The target is a CZB domain-containing protein from Oceanimonas.

Target sequence: MRQVIQRNAAVAFLEAVKLDHAVWKSDIYQRIEQQQFEQPVSTHTECRLGKWYYEGRGARLYSHLSSYRNLEGGHKRVHEQGALALTAFAAGEVEEGLACLQAMEAASLDVTRQLEALGGEAIDAA

Starting antibody Fv, numbered sequentially along each chain: VH: EVQLVESGGGLVQPGGSLRLSCAASGYNFKYVPIHWVRQAPGKGLEWIGGIYPKNGETIFSPKFKGRFTISADTSKNTAYLQMNSLRAEDTAVYYCARAYLDNILAYWGQGTLVTVSS VL: DIQMTQSPSSLSASVGDRVTITCRASSSSRRIDVHWYQQKPGKAPKLLIYSDDWLLSGVPSRFSGSRSGTDFTLTISSLQPEDFATYYCQQSYEGITFGQGTKVEIK

A model of the two together, with the target as the first chain:
Amino acid sequence: MRQVIQRNAAVAFLEAVKLDHAVWKSDIYQRIEQQQFEQPVSTHTECRLGKWYYEGRGARLYSHLSSYRNLEGGHKRVHEQGALALTAFAAGEVEEGLACLQAMEAASLDVTRQLEALGGEAIDAA
Amino acid sequence: EVQLVESGGGLVQPGGSLRLSCAASGYNFKYVPIHWVRQAPGKGLEWIGGIYPKNGETIFSPKFKGRFTISADTSKNTAYLQMNSLRAEDTAVYYCARAYLDNILAYWGQGTLVTVSS
Amino acid sequence: DIQMTQSPSSLSASVGDRVTITCRASSSSRRIDVHWYQQKPGKAPKLLIYSDDWLLSGVPSRFSGSRSGTDFTLTISSLQPEDFATYYCQQSYEGITFGQGTKVEIK
């Protein structure tokens, strides 16, 4: 049935986005360890989730759902705090950098919760 | 402790030139963008431009592009604002400010007054 | 070019009042970030809030920010005597543009 196929595709996409986030965060930590601060990291509008959210199927299919709308703040926060952590470590401000990483991880948990909620709401809406 | 100290302000005649300095300390100057913002007496804040000291790359408000230049000397931890063809409306307090993230200005100097008057 | 239109240009309020300052962006782009600064007479501006609603460390929790479409709001939930100042919004999506400022006077 079309509903089962759409559900499985939506769940697979949301799981891929969680992995993309883990990889993105891993890159932040690796850059800090290697002291590589010069290249920009992707912003929340430039990643796969961001493109899906602002310009893609997410915006077209799910923009009426509360968990969809709630994604934006946390997603933006992950990218901003990760970028700010790089700036702080580049400046030699280790304590500020660590606080930024903590904020990034907290926002990442919020995004994960909203993605899980969206999976449930998307199924109900389909 | 992050510290930004502007200097080089003073009285200058119309048509003159002036170079302002922003001495930075307490952080790794090379890797953090620094900006110039001015405020005319009794008026609001007006962004001039910024620089990334490591590579010298600049960005300017369209209003100031061509009239003012921004540079940095990483060996002295100092940014500069070169102002040419000064006019009375350029009378202002000039601040330098360090980026918190690219275009977010968390740390400010106390400012230096530039007066353009005959 | 993104213009930030701030309102009101000035206001008077009593200690304990809730104060709301609004900034409107000339562009509807959802990529616009707004930051809020406090400036006391004779002093440099001080960053309070960045990215619409994130309080900088050390800023009292009575300050909050929000956005709705092209409208960005700074709220002081219970005005204190030390909050007498001029407040500026600033966008950072396309260069830097400041609002014209809002002077808050304590009655």

Every structure described here, and every gain, loss or neutral effect, is a computational estimate rather than a measurement.

## Mutant 1: light-chain 30 and 52

The first mutant changes light-chain Arg30 to Asp and light-chain Asp52 to Asn. In the starting design, Arg30 in CDR-L1 lies against target Tyr54 and forms a salt bridge with target Glu72, while Asp52 in CDR-L2 pairs with target Lys76.

The combination is predicted to be strongly deleterious and is dropped. The calculation cannot place this mutant reliably on the target. Reversing the charge in one salt bridge and neutralizing it in another is a likely cause, although the two effects cannot be separated.

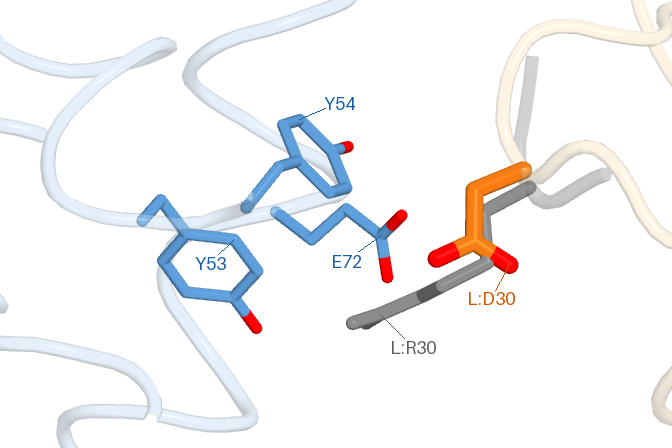
Light-chain Arg30 to Asp near target Tyr53, Tyr54 and Glu72, with the old side chain in gray, the new one in orange and target residues in blue. These views use one predicted model apiece and draw its polar contacts as dashes; the text follows the consensus of the predictions, so the two can differ.

## Mutant 2: heavy-chain 98 and light-chain 30

Heavy-chain Arg98 to Asn is paired with light-chain Arg30 to Ile. Arg98 in CDR-H3 forms a salt bridge with target Glu93, and Arg30 contacts target Tyr54 and Glu72.

Predicted affinity is far lower than for the starting design, and no dependable binding mode emerges. Ile could in principle rest against a tyrosine ring, but neither new side chain offers a positive charge to the target's glutamates, which may account for the loss.

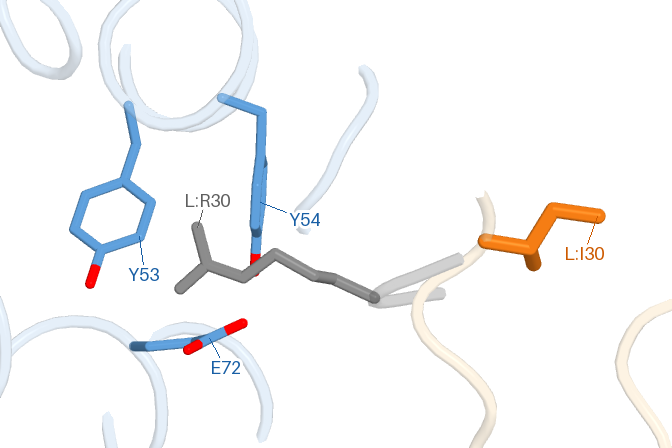
Light-chain Arg30 to Ile, overlaid on the earlier design's pose, with target Tyr53, Tyr54 and Glu72.

## Mutant 3: light-chain 31 and 50

The changes are light-chain Arg31 to Val and light-chain Tyr50 to Leu. Arg31 in CDR-L1 touches target Thr45 and pairs with target Glu55. Tyr50, a framework residue, hydrogen bonds to target Gln81.

The calculation strongly disfavors this mutant and leaves its position on the target uncertain. Both replacements are purely hydrophobic, so the probable cost is the loss of the salt bridge and the hydrogen bond. The starting design is retained.

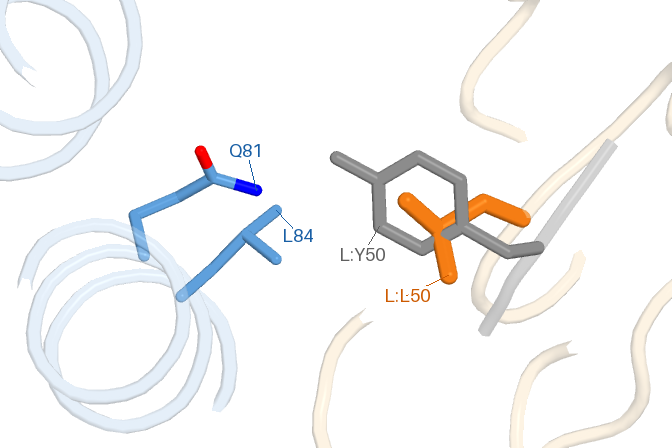
Light-chain Tyr50 to Leu, superimposed on the earlier design's pose, with target Gln81 and Leu84.

## Mutant 4: heavy-chain 100 and light-chain 33

This mutant combines heavy-chain Tyr100 to Val with light-chain Asp33 to Lys. Tyr100 in CDR-H3 rests on target Leu84 and hydrogen bonds to target Glu96. Asp33 in CDR-L1 forms a salt bridge with target Lys76 but also sits near the negative charge of target Glu80.

The pair is predicted to be highly deleterious, with no trustworthy model of the complex. Lys might suit target Glu80, but it would be expected to repel target Lys76. Val, meanwhile, is short and has no side-chain group to bond with target Glu96. Either change could be responsible.

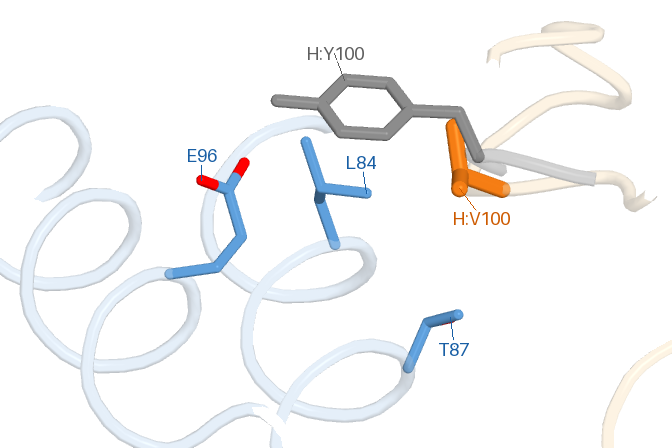
Heavy-chain Tyr100 to Val, placed on the earlier design's pose, with target Leu84, Thr87 and Glu96.

## Mutant 5: light-chain 33 and 51

Light-chain Asp33 to Gln comes with light-chain Ser51 to Gln. Asp33 pairs with target Lys76 close to target Glu80, and Ser51 in CDR-L2 hydrogen bonds to that same glutamate.

Predicted affinity is much lower, so the starting design remains the best design so far. The new contacts cannot be assigned with confidence. Any relief of repulsion from target Glu80 may be outweighed by losing the salt bridge, or Gln may be too large for the space that Ser occupies.

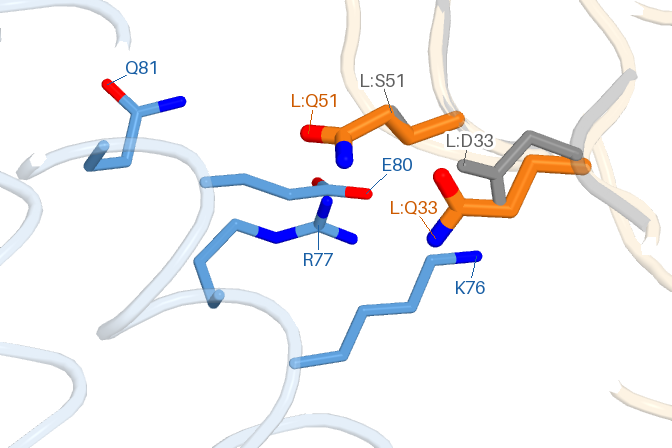
Light-chain Asp33 to Gln and Ser51 to Gln, overlaid on the earlier design's pose, with target Lys76, Arg77, Glu80 and Gln81.

## Mutant 6: heavy-chain 100

The only change is heavy-chain Tyr100 to Lys, replacing the ring that touches target Leu84 and the hydroxyl that bonds to target Glu96.

It is predicted to be beneficial, and this mutant becomes the best design so far. Lys100 keeps the contact with target Leu84 and forms a salt bridge with target Glu96. Elsewhere, light-chain Ser51 gains a backbone hydrogen bond with target Lys76. Lysine probably suits the site because its hydrocarbon stem can lie along the leucine while its charged tip reaches the glutamate.

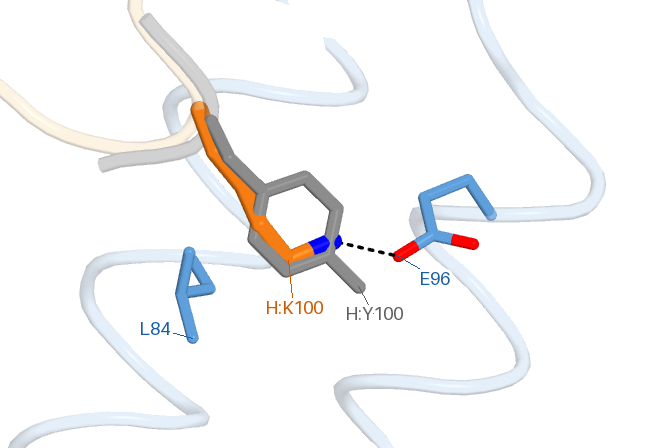
Heavy-chain Tyr100 to Lys beside target Leu84 and Glu96.

## Mutant 7: heavy-chain 28 and light-chain 31

Heavy-chain Asn28 to Ile is combined with light-chain Arg31 to Lys. Asn28 in CDR-H1 hydrogen bonds to the backbone of target Ala90 and touches target Ala91, with which it also shares a backbone-to-backbone hydrogen bond. In the best design so far, Arg31 touches target Thr45 but no longer shows its salt bridge.

The calculation favors the pair, and both changes are carried forward. Ile28 gives up the bond to target Ala90, keeps the main-chain bond and lies against target Ala91 and Gly92. Lys31 touches target Thr45 and restores the salt bridge with target Glu55. Heavy-chain Tyr27, Tyr31 and Tyr52 gain contacts with target Ala91, Phe37 and Glu38, respectively, while light-chain Trp54 loses contact with target Ala103. The gain may come from nonpolar packing over small target residues, from the recovered charge pair, or from both.

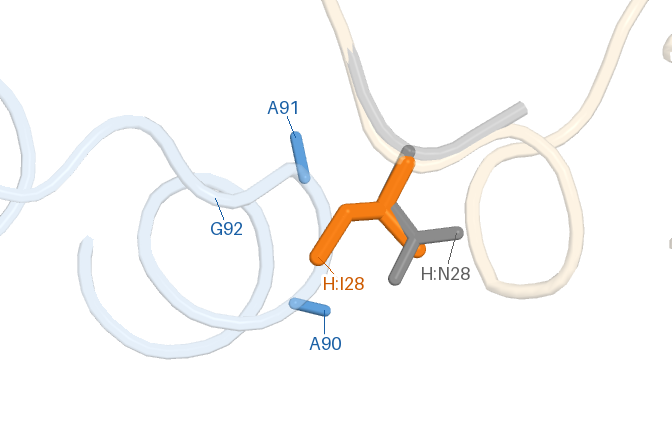
Heavy-chain Asn28 to Ile with target Ala90, Ala91 and Gly92.

## Mutant 8: heavy-chain 55 and 106

The changes are heavy-chain Asn55 to Ser in CDR-H2 and heavy-chain Ala106 to Asp in CDR-H3. Neither original residue contacts the target consistently.

Predicted affinity is lower, and the mutant is set aside. The new residues also stay off the target, and heavy-chain Lys100 gains a contact with target Thr87, so the contacts do not explain the decline. An indirect effect on loop shape is possible.

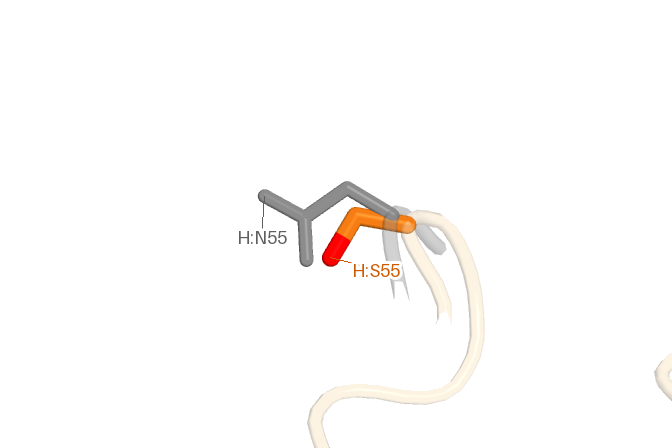
Heavy-chain Asn55 to Ser, with no target residue near enough to draw.

## Mutant 9: heavy-chain 27 and 100

Heavy-chain Tyr27 to Phe accompanies heavy-chain Lys100 to Arg. Tyr27 in CDR-H1 rests on target Ala91, and Lys100 engages target Leu84 and Glu96.

This mutant is disfavored by the calculation and is not kept. Both new residues preserve those contacts, Arg100 adds a backbone hydrogen bond with target Thr87, and light-chain Tyr50 now touches target Glu80. However, heavy-chain Tyr31 and Tyr52 lose their contacts with target Phe37 and Glu38. The bulkier Arg or the missing hydroxyl may shift the heavy chain away from that target loop.

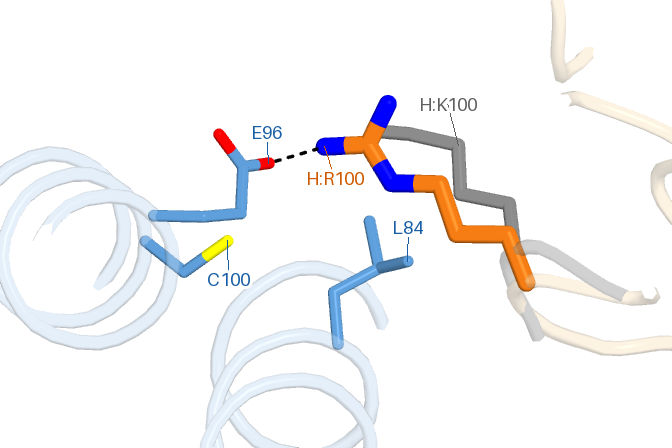
Heavy-chain Lys100 to Arg with target Leu84, Glu96 and Cys100.

## Mutant 10: heavy-chain 54

Heavy-chain Lys54 to Arg is tested alone. This CDR-H2 lysine lies against target Glu38 and forms a salt bridge with it.

The change is predicted to be neutral, and Lys stays. Arg makes the same contacts, which suggests that either long, positive side chain serves here.

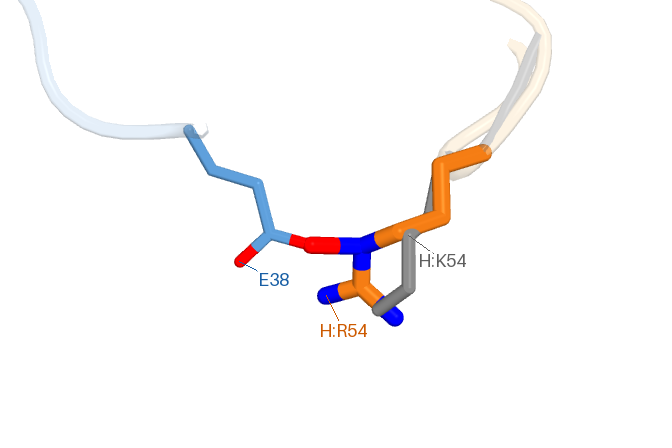
Heavy-chain Lys54 to Arg beside target Glu38.

## Mutant 11: heavy-chain 55

Heavy-chain Asn55 to Ser now appears by itself, at a position with no persistent target contact.

Predicted affinity is essentially unchanged, and the change is not adopted. Ser also stays clear of the target, and heavy-chain Tyr52 loses its contact with target Glu38 at no evident cost. This points to heavy-chain Ala106 to Asp as the likely liability in mutant 8, perhaps because a new charge disturbs the base of CDR-H3.

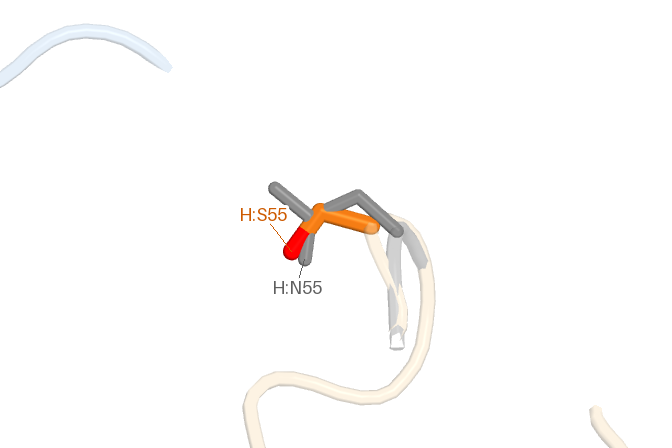
Heavy-chain Asn55 to Ser, too far from the target for any of its residues to be shown.

## Mutant 12: heavy-chain 107 and light-chain 33

This mutant joins heavy-chain Tyr107 to Leu with light-chain Asp33 to Glu. Tyr107 in CDR-H3 only grazes target Glu93, while Asp33 pairs with target Lys76 near target Glu80.

Together they are predicted to be deleterious, and neither is kept. Leu107 has no lasting target contact. Glu33 retains the salt bridge and presses against target Lys76, but remains near target Glu80. The longer acid may fit this mixed-charge site less well, or the lost ring may have supported CDR-H3.

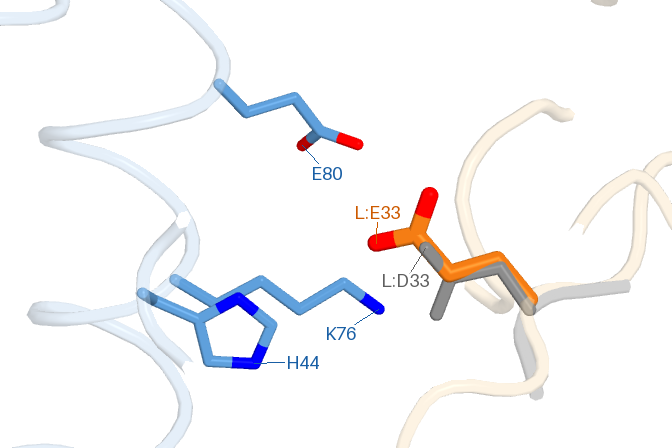
Light-chain Asp33 to Glu with target His44, Lys76 and Glu80.

## Mutant 13: heavy-chain 52 and light-chain 31

Heavy-chain Tyr52 to Lys is paired with light-chain Lys31 to Tyr. Tyr52 in CDR-H2 touches target Glu38, and Lys31 touches target Thr45 and pairs with target Glu55.

The calculation neither favors nor disfavors the mutant, so the best design so far stands. Lys52 makes no stable target contact. Light-chain Tyr31 loses the salt bridge but lies against target Thr45 and Tyr54. Aromatic packing may compensate for the charge pair, or the two changes may offset each other.

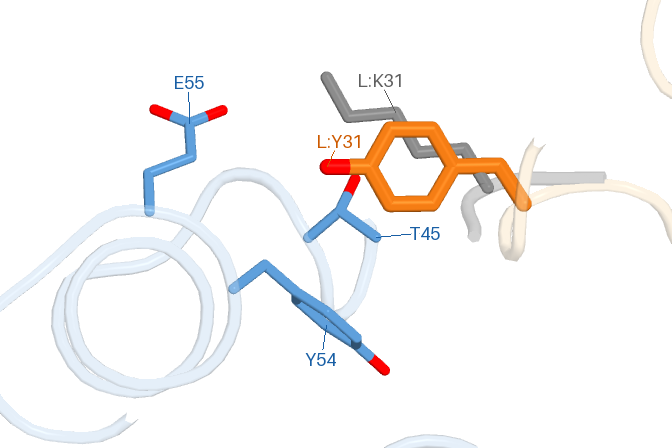
Light-chain Lys31 to Tyr with target Thr45, Tyr54 and Glu55.

## Mutant 14: light-chain 56

Light-chain Leu56 to Gln alters a CDR-L2 residue that has no regular contact with the target.

The predicted effect is neutral, and Leu is retained. Gln does not engage the target either, which is probably why the added polarity matters little.

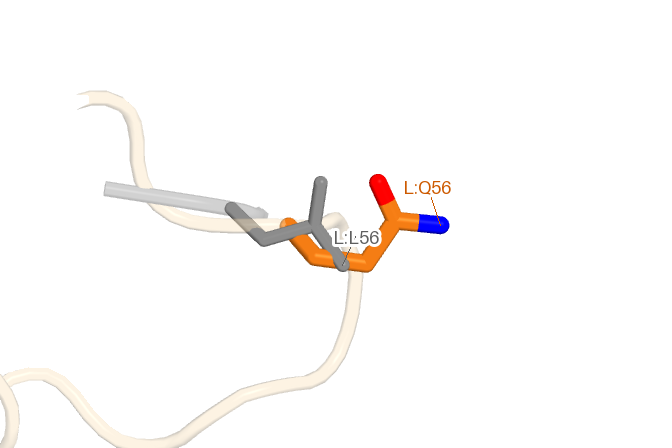
Light-chain Leu56 to Gln, with no target residue within drawing range.

## Mutant 15: heavy-chain 52 and light-chain 54

Heavy-chain Tyr52 to Lys returns, this time with light-chain Trp54 to Gln. Tyr52 touches target Glu38, and Trp54 in CDR-L2 rests against target Arg77 and Gln81.

Predicted affinity is higher, and both changes enter the best design so far. Lys52 again has no consistent partner, Gln54 only brushes target Arg77, Glu80 and Gln81, and light-chain Tyr50 gains a contact with target Glu80. These contacts offer no clear explanation. A smaller, polar residue may suit this charged helix surface better than Trp, and Lys may attract target Glu38 from a distance. Comparison with mutant 13 hints that Gln54 matters, but neither change is tested alone.

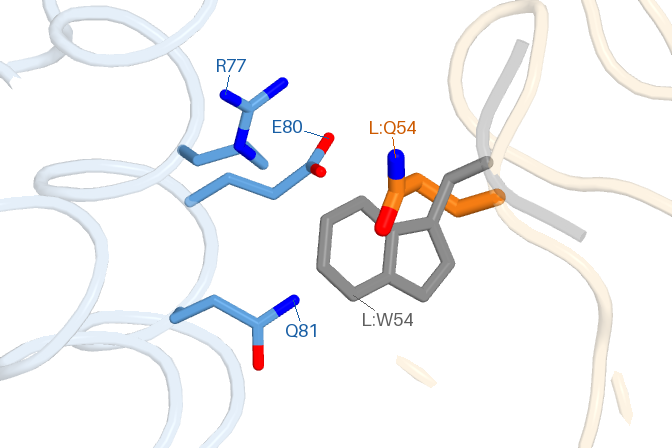
Light-chain Trp54 to Gln with target Arg77, Glu80 and Gln81.

## Mutant 16: heavy-chain 27 and 28

The changes are heavy-chain Tyr27 to Phe and heavy-chain Ile28 to Leu. Tyr27 touches target Ala91, while Ile28 covers target Ala91 and Gly92 and shares a main-chain hydrogen bond with the alanine.

The calculation disfavors the pair, which is dropped. Leu28 reproduces the contacts of Ile, but Phe27 only skims target Ala91 and Glu93. Phe27 is also present in the disfavored mutant 9, so the hydroxyl may help position the ring, although the different branching of Leu could contribute too.

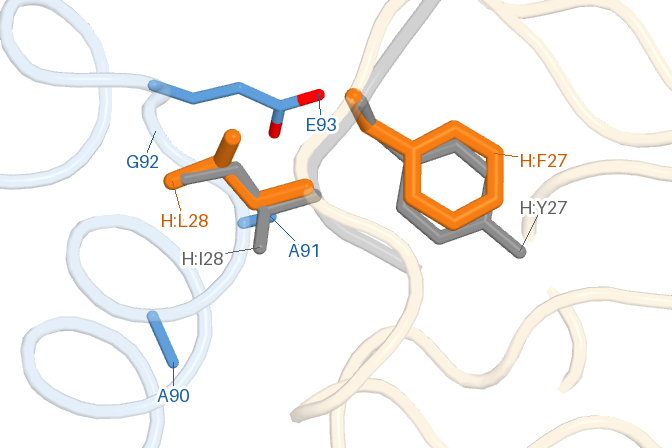
Heavy-chain Ile28 to Leu and Tyr27 to Phe with target Ala90, Ala91, Gly92 and Glu93.

## Mutant 17: heavy-chain 54

Heavy-chain Lys54 to Arg is tried again, now with Lys at nearby heavy-chain position 52. Lys54 still lies against target Glu38 and pairs with its charge.

Predicted affinity is about the same, and Lys is kept. Arg preserves both the packing and the salt bridge, again suggesting that charge matters more here than the shape of the tip.

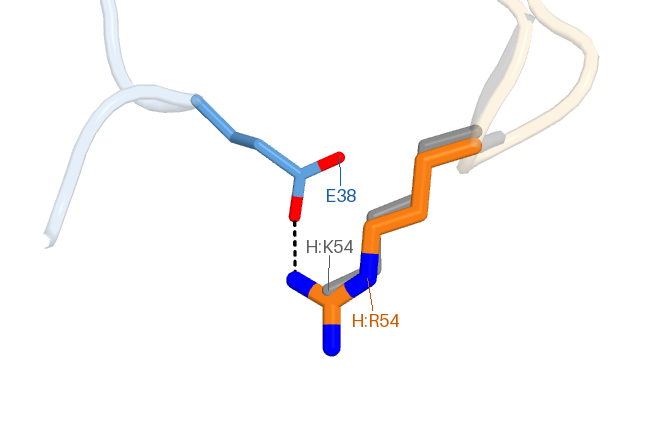
Heavy-chain Lys54 to Arg next to target Glu38.

## The resulting design

The best design overall is mutant 15, which the calculation favors over the starting design by a large margin, with a confidently predicted interface. It carries heavy-chain Asn28 to Ile, Tyr52 to Lys and Tyr100 to Lys, together with light-chain Arg31 to Lys and Trp54 to Gln.

Final sequence: VH: EVQLVESGGGLVQPGGSLRLSCAASGYIFKYVPIHWVRQAPGKGLEWIGGIKPKNGETIFSPKFKGRFTISADTSKNTAYLQMNSLRAEDTAVYYCARAKLDNILAYWGQGTLVTVSS VL: DIQMTQSPSSLSASVGDRVTITCRASSSSRKIDVHWYQQKPGKAPKLLIYSDDQLLSGVPSRFSGSRSGTDFTLTISSLQPEDFATYYCQQSYEGITFGQGTKVEIK

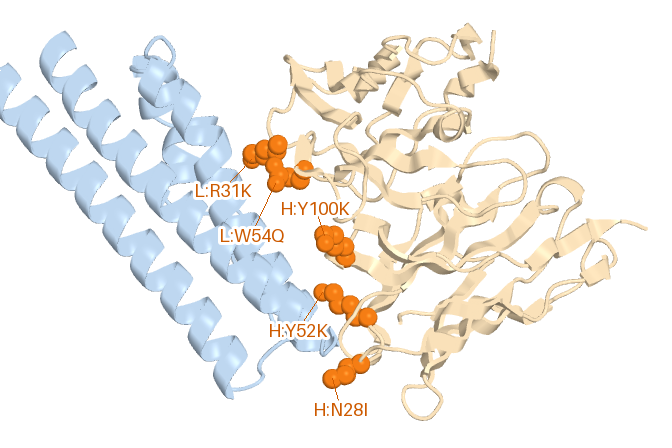
The whole final complex, with the target in pale blue, the binder in pale orange and side chains that differ from the start as orange spheres.

## What the predictions favor

On the heavy chain, the predictions favor long, positive side chains facing the target's glutamates: Lys or Arg at position 54 for target Glu38, Arg98 for target Glu93, and Lys100 for target Glu96. Tyr100 to Lys is the only change predicted to be beneficial in isolation. Nonpolar contacts complete this side, with heavy-chain Leu101 on target Ala83 and Leu84, and heavy-chain Tyr27, Ile28, Tyr31 and Val32 around target Ala90 to Gly92.

On the light chain, the favored arrangement has Asp33 and Asp52 paired with target Lys76, and the hydroxyl-bearing Tyr50 and Ser51 bonded to target Gln81 and Glu80. Light-chain Arg30 rests on target Tyr54. Light-chain Lys31 pairs with target Glu55, though Tyr may be tolerated in its place. Gln is favored over Trp at light-chain position 54, at least alongside heavy-chain Lys52.

Above all, the predictions argue against removing or reversing several polar interactions at once, a feature of every strongly disfavored mutant. They also caution against Asp at heavy-chain position 106. Even conservative changes appear in disfavored pairs, namely heavy-chain Phe27, Leu28 and Arg100 and light-chain Glu33, so these are best avoided until their separate effects are known.